Side-chain edits in a minibinder against 4a-hydroxytetrahydrobiopterin dehydratase

A loop tyrosine marked the binding site on 4a-hydroxytetrahydrobiopterin dehydratase from Nitrosomonadaceae. It lay between a helical surface of mixed charged and nonpolar residues and a strand available for backbone pairing. All structures were predicted, and every outcome was computed from them rather than measured.

Target sequence: MDENAEQLWICKDHPPSLFRRFQFDGYNSLRIFLDRLADLSKETEYYPDISFGLNYANITVYASNEKVLSEDDKAFAQRVDELIDPT

Starting 79-residue minibinder: QSLKEDLQEIGLKFGKNAAEDLGYDEDDYDKVKIPIHFIDFDFEDEDLENYYYTLRIKPEKKGDGSFEINLYFIKTKLQ

Modelled complex:
Amino acid sequence: MDENAEQLWICKDHPPSLFRRFQFDGYNSLRIFLDRLADLSKETEYYPDISFGLNYANITVYASNEKVLSEDDKAFAQRVDELIDPT
Amino acid sequence: QSLKEDLQEIGLKFGKNAAEDLGYDEDDYDKVKIPIHFIDFDFEDEDLENYYYTLRIKPEKKGDGSFEINLYFIKTKLQ
């Protein structure tokens, strides 16, 4: 069962950003995701906005130039997608 | 392990990573402070369904060359 099958990032305009909610089976899965996100943020030097409950995370990737989402912004979002499932 | 301890642990990881990105390495831990602020938290039994949490990272370089990496965990009621 893939609760994240509809994993489309939503484009927002105010400010330009990509938003996605990630669902987890429980806190342990969420906590592992946050650890991996910390590692990714260090590697890329980009720190997204993070909100979460005990079994979900809302990730916001802001346009780095504040006007338009770049290919680098989209690439970061795709790497965040890979943190939940390496396959 | 408690929710507070887990949030402190992950917050410190984000804070240490941010400090390294700003040019401090692991040997400079005495020169970097990473204060963790819990906004509107009550660590007794929490109602997951009505709240969400935000992590915000605010690095600040002090005039004496030291750093503070302010971590904010903000508890917000769902609307």

Initially, the binder's first helix ran along the target from Y27 to that tyrosine, Y47, while its second strand paired with target I50 and F52. Each step changed only the binder and was compared with the working design, the best obtained so far.

Step 1. E9D/D21S left computed binding about the same. Both positions lay in the binder's first helix. The shorter D9 lost the salt bridge to target R31. S21 still hydrogen-bonded to target Y47 and no longer placed a negative charge beside target E45. A loss and a gain may have cancelled, or both may have mattered little. Neither edit was kept.

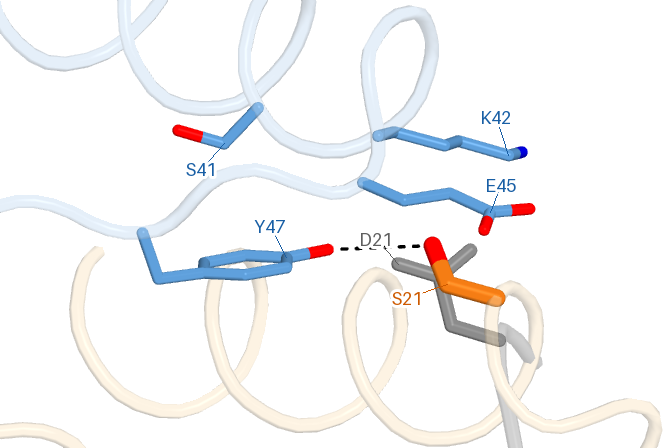
D21S near target K42, E45 and Y47, with the old side chain in gray, the new one in orange and target residues in blue. Only one of the repeated predictions is pictured each time, with dashes for its possible hydrogen bonds; the discussion ignores those that don't recur across predictions.

Step 2. With K13S/T54I, predicted affinity decreased. In the binder helix, K13 had formed salt bridges with target D35 and D39 and a hydrogen bond to the D35 backbone. Serine, short and uncharged, only grazed target A38. Binder strand position 54 was marginal to the interface before and after, so the lost lysine was the likelier cause, although it was not tested alone.

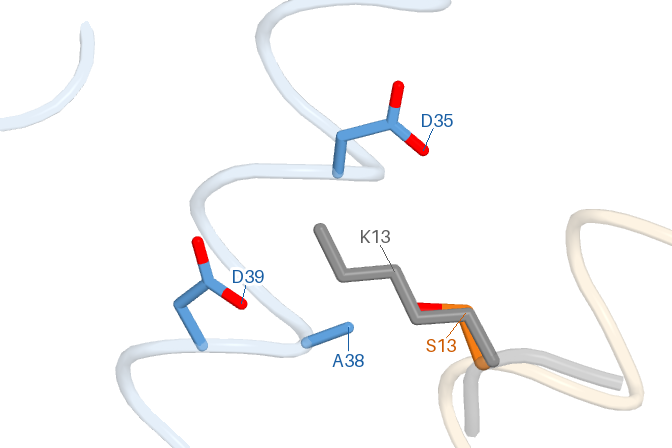
K13S near target D35, A38 and D39.

Step 3. I10V made no appreciable difference to the score. One carbon smaller, valine still rested against target R31 and L34 but no longer reached D35, suggesting that this last contact was dispensable. The working design retained isoleucine.

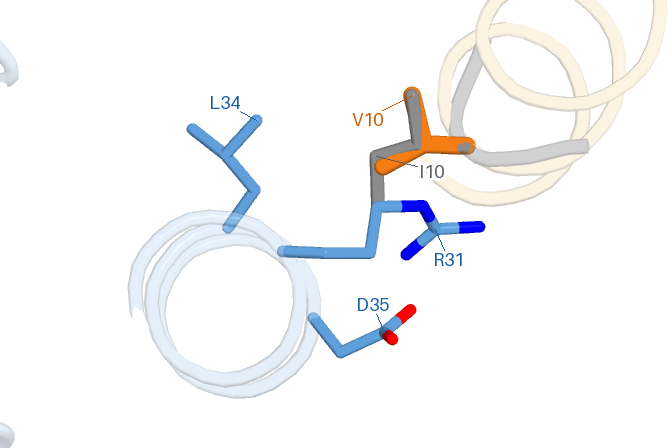
I10V beside target R31, L34 and D35.

Step 4. K13R/D21E was inferior by the score. Arginine preserved the salt bridges to target D35 and D39 but lost the hydrogen bond to the D35 backbone. E21 kept a negative charge near target E45 and still hydrogen-bonded to Y47, without lying against it. Elsewhere, binder L48 and T54 gained contacts, while binder F73 left target F52. Preserving both charges was not enough, perhaps because the longer side chains fitted less well.

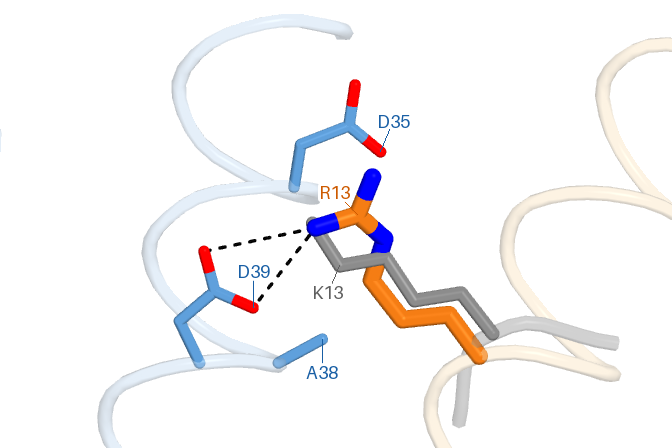
K13R facing target D35, A38 and D39.

Step 5. After F14G, the modelled interface deteriorated sharply, and the binder could no longer be placed reliably. From the middle of the binder helix, F14 had nestled among target L37, A38, Y47 and I50. Glycine removed the ring and is also poor at sustaining helices, so the edit probably cost a hydrophobic anchor and may have loosened its support.

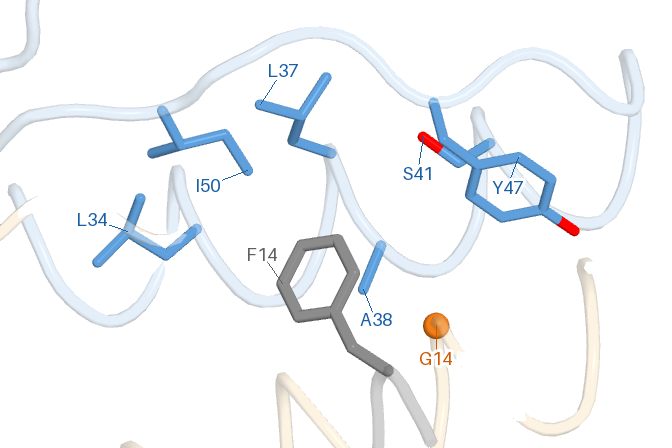
F14G among target L34, L37, A38, Y47 and I50.

Step 6. E9S/D21E sent computed binding down. S9 replaced the salt bridge to target R31 with a hydrogen bond, and E21 remained near target E45 but lost the hydrogen bond to Y47. Binder K13 also lost its bond to the backbone of target D35. Because step 1 had tolerated losing the R31 salt bridge, suspicion fell on D21E, shared with step 4 but never isolated.

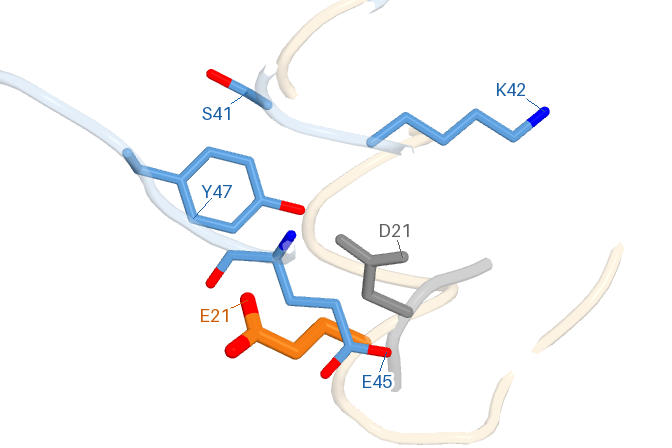
D21E near target K42, E45 and Y47.

Step 7. Predicted affinity decreased with D21H/Y53D. Histidine exchanged the repulsion with target E45 for a hydrogen bond but gave up the one to Y47, and binder F14 and A18 also lost contacts with that tyrosine. On the binder strand, D53 maintained backbone pairing with target F52 but set a charge against its nonpolar ring. Either edit could have been responsible.

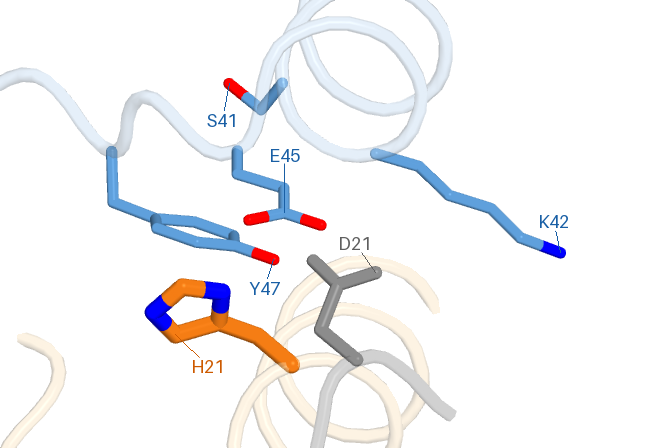
D21H beside target E45 and Y47.

Step 8. For E20R/Y52F, the modelled interface deteriorated. Reversing the charge at binder helix position 20 turned a salt bridge with target K42 into a close approach of positive charges. Binder strand residue 52, stripped of its hydroxyl, only brushed target S51, and binder A18 lost its backbone hydrogen bond to target Y47. Repulsion was a plausible explanation, though the two effects were not separated.

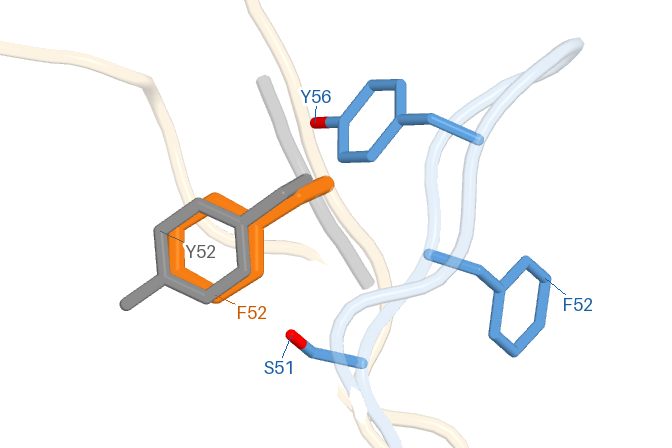
Binder Y52F near target S51, F52 and Y56.

Step 9. A18L increased predicted affinity. Like alanine, leucine at this binder helix position touched target Y47 and hydrogen-bonded to it through the backbone. No new partner appeared, but the larger nonpolar side chain probably covered more of the ring. This variant became the working design.

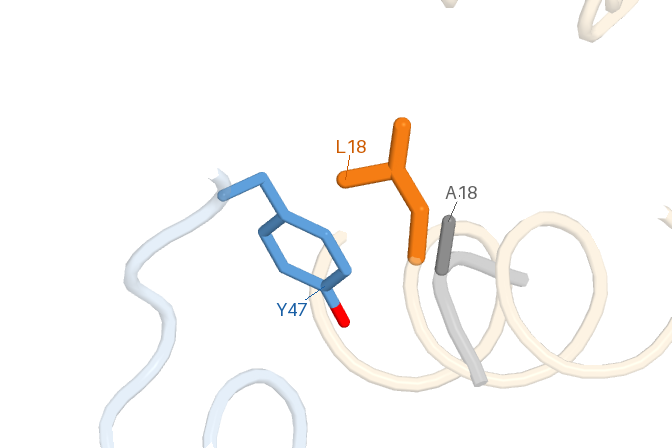
A18L against target Y47.

Step 10. D27E/P35N was superior by the score, and both edits were carried forward. Neither binder position, 27 in a loop or 35 in the first strand, touched the target consistently before or after, so contacts did not explain the gain. Replacing proline restored a backbone amide hydrogen, which might have steadied the strand.

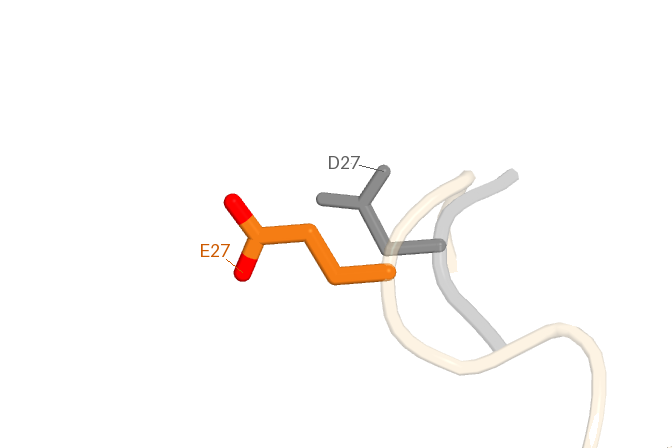
Binder D27E, with no target residue close enough to be drawn.

Step 11. With D40G/L48E, computed binding was essentially unchanged. Both edits fell in binder loops, position 40 being off the interface. Glutamate at 48 largely gave up leucine's hydrophobic contact with target L54, which thus seemed peripheral. Neither edit was adopted at this step.

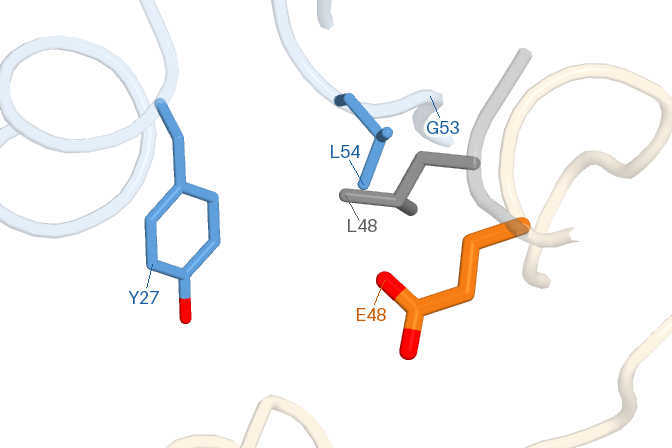
L48E near target Y27, G53 and L54.

Step 12. Y53S decreased predicted affinity. Serine still paired with target F52 through the backbone and remained in contact with it, while binder Y52 gained contacts with target S51 and Y56. Together with step 7, this suggested that a large aromatic side chain covered target F52 better than a small polar one.

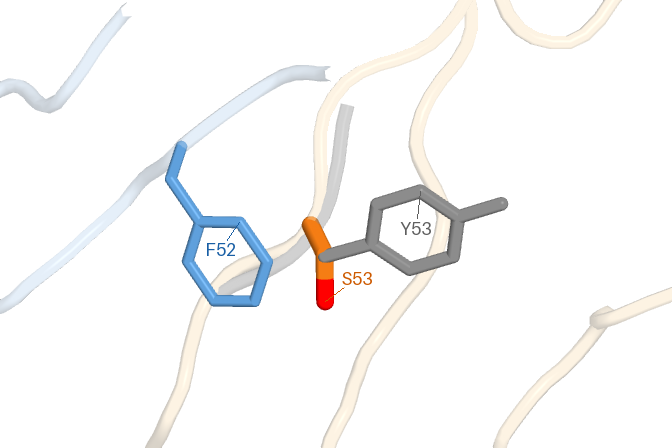
Binder Y53S beside target F52.

Step 13. L3T/D6L drove computed binding far down. At the start of the binder helix, T3 lost leucine's contact with target Y27. L6 still lay against target Y27 and R31 but could form neither aspartate's hydrogen bond to the former nor its salt bridge to the latter. Binder K13 also lost its salt bridge to target D35. This end of the helix appeared important, though neither edit could be singled out.

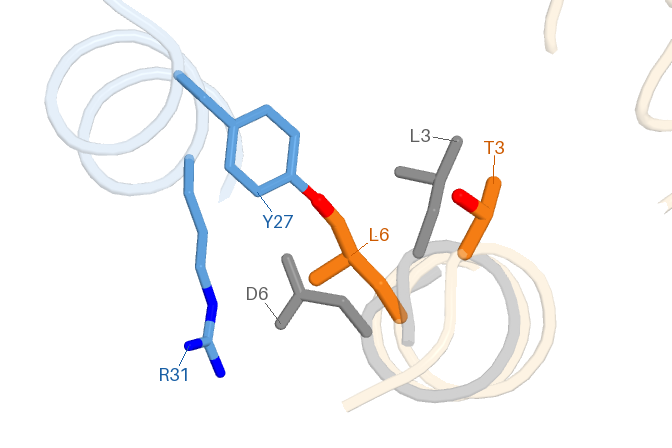
D6L and L3T near target Y27 and R31.

Step 14. H37P was markedly inferior by the score. Neither residue at this position in the binder's first strand made lasting contact with the target. Proline lacks an amide hydrogen and restricts the backbone, so it may have disrupted the sheet supporting the binding surface.

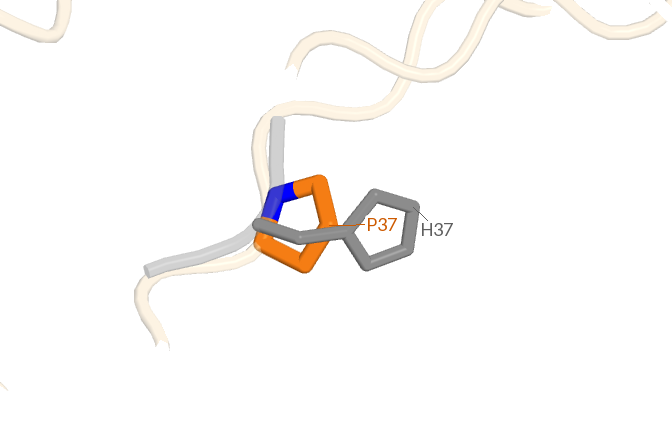
Binder H37P, with no target residue close enough to be drawn.

Step 15. With N17T/L55K, the modelled interface deteriorated severely, leaving no trustworthy binding arrangement. In the binder helix, N17 had hydrogen-bonded to the backbone of target A38 and touched K42. In the binder strand, L55 had paired with target I50 and lain against it. Threonine may have been too short for the first role, and lysine too polar for the second, but their shares of the loss were unknown.

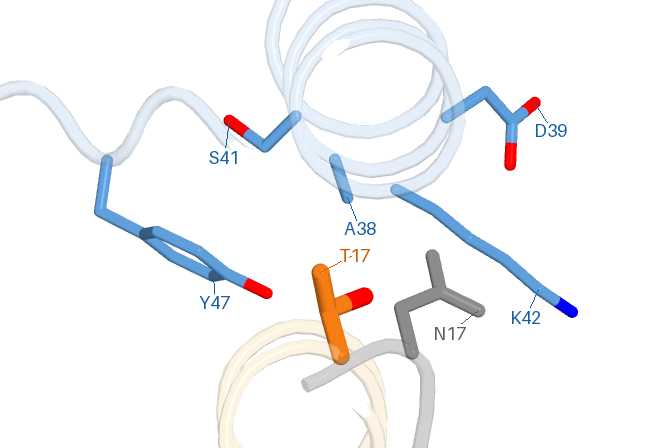
N17T near target A38, K42 and Y47.

Step 16. Computed binding went up with D40G/F67L, and both edits were kept. Neither the binder loop at 40 nor its third strand at 67 engaged the target. Binder K13 gained a close contact with target D35 as binder I10 lost one, which hardly explained the gain. D40G had appeared in the neutral step 11, hinting at F67L, but its different partner there prevented firm attribution.

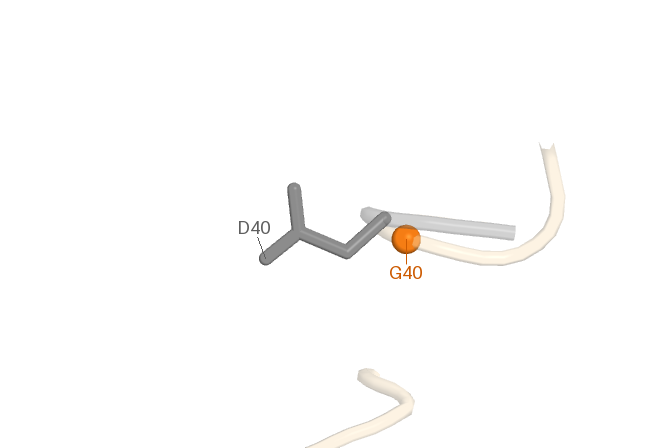
Binder D40G, with no target residue close enough to be drawn.

The best design overall carried A18L/D27E/P35N/D40G/F67L. It was far superior to the start by the score, and its interface was predicted with confidence. Of the five edited positions, only 18 touched the target.

Final sequence: QSLKEDLQEIGLKFGKNLAEDLGYDEEDYDKVKINIHFIGFDFEDEDLENYYYTLRIKPEKKGDGSLEINLYFIKTKLQ

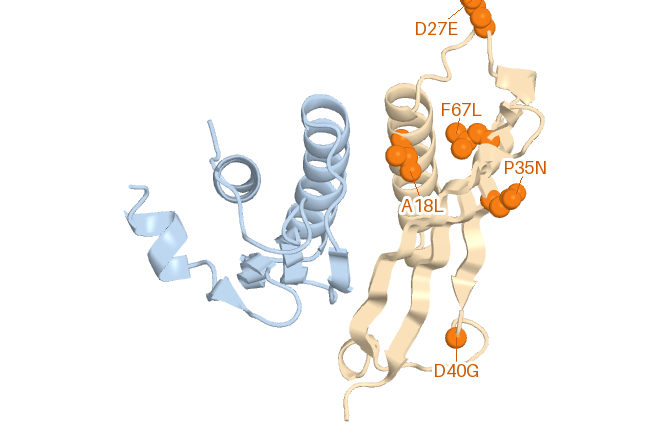
The final complex, with the target in pale blue, the binder in pale orange and side chains that differ from the start as orange spheres.

The predictions favored a binder helix carrying a large hydrophobic anchor, F14, among target L37, A38, Y47 and I50, with leucine rather than alanine at 18 against target Y47. They also favored an aromatic Y53 against target F52, on a strand paired with the target's backbone. Evidence from paired edits supported binder L3 and D6 at target Y27 and R31, K13 at target D35 and D39, N17 at the target A38 backbone, E20 at target K42 and L55 at target I50. Binder positions 9, 10 and 48 appeared more tolerant, and position 21 accepted serine in a variant that kept its hydrogen bond to target Y47. The predictions argued against shrinking binder F14 or Y53, placing a positive charge opposite target K42, or putting proline at binder strand position 37.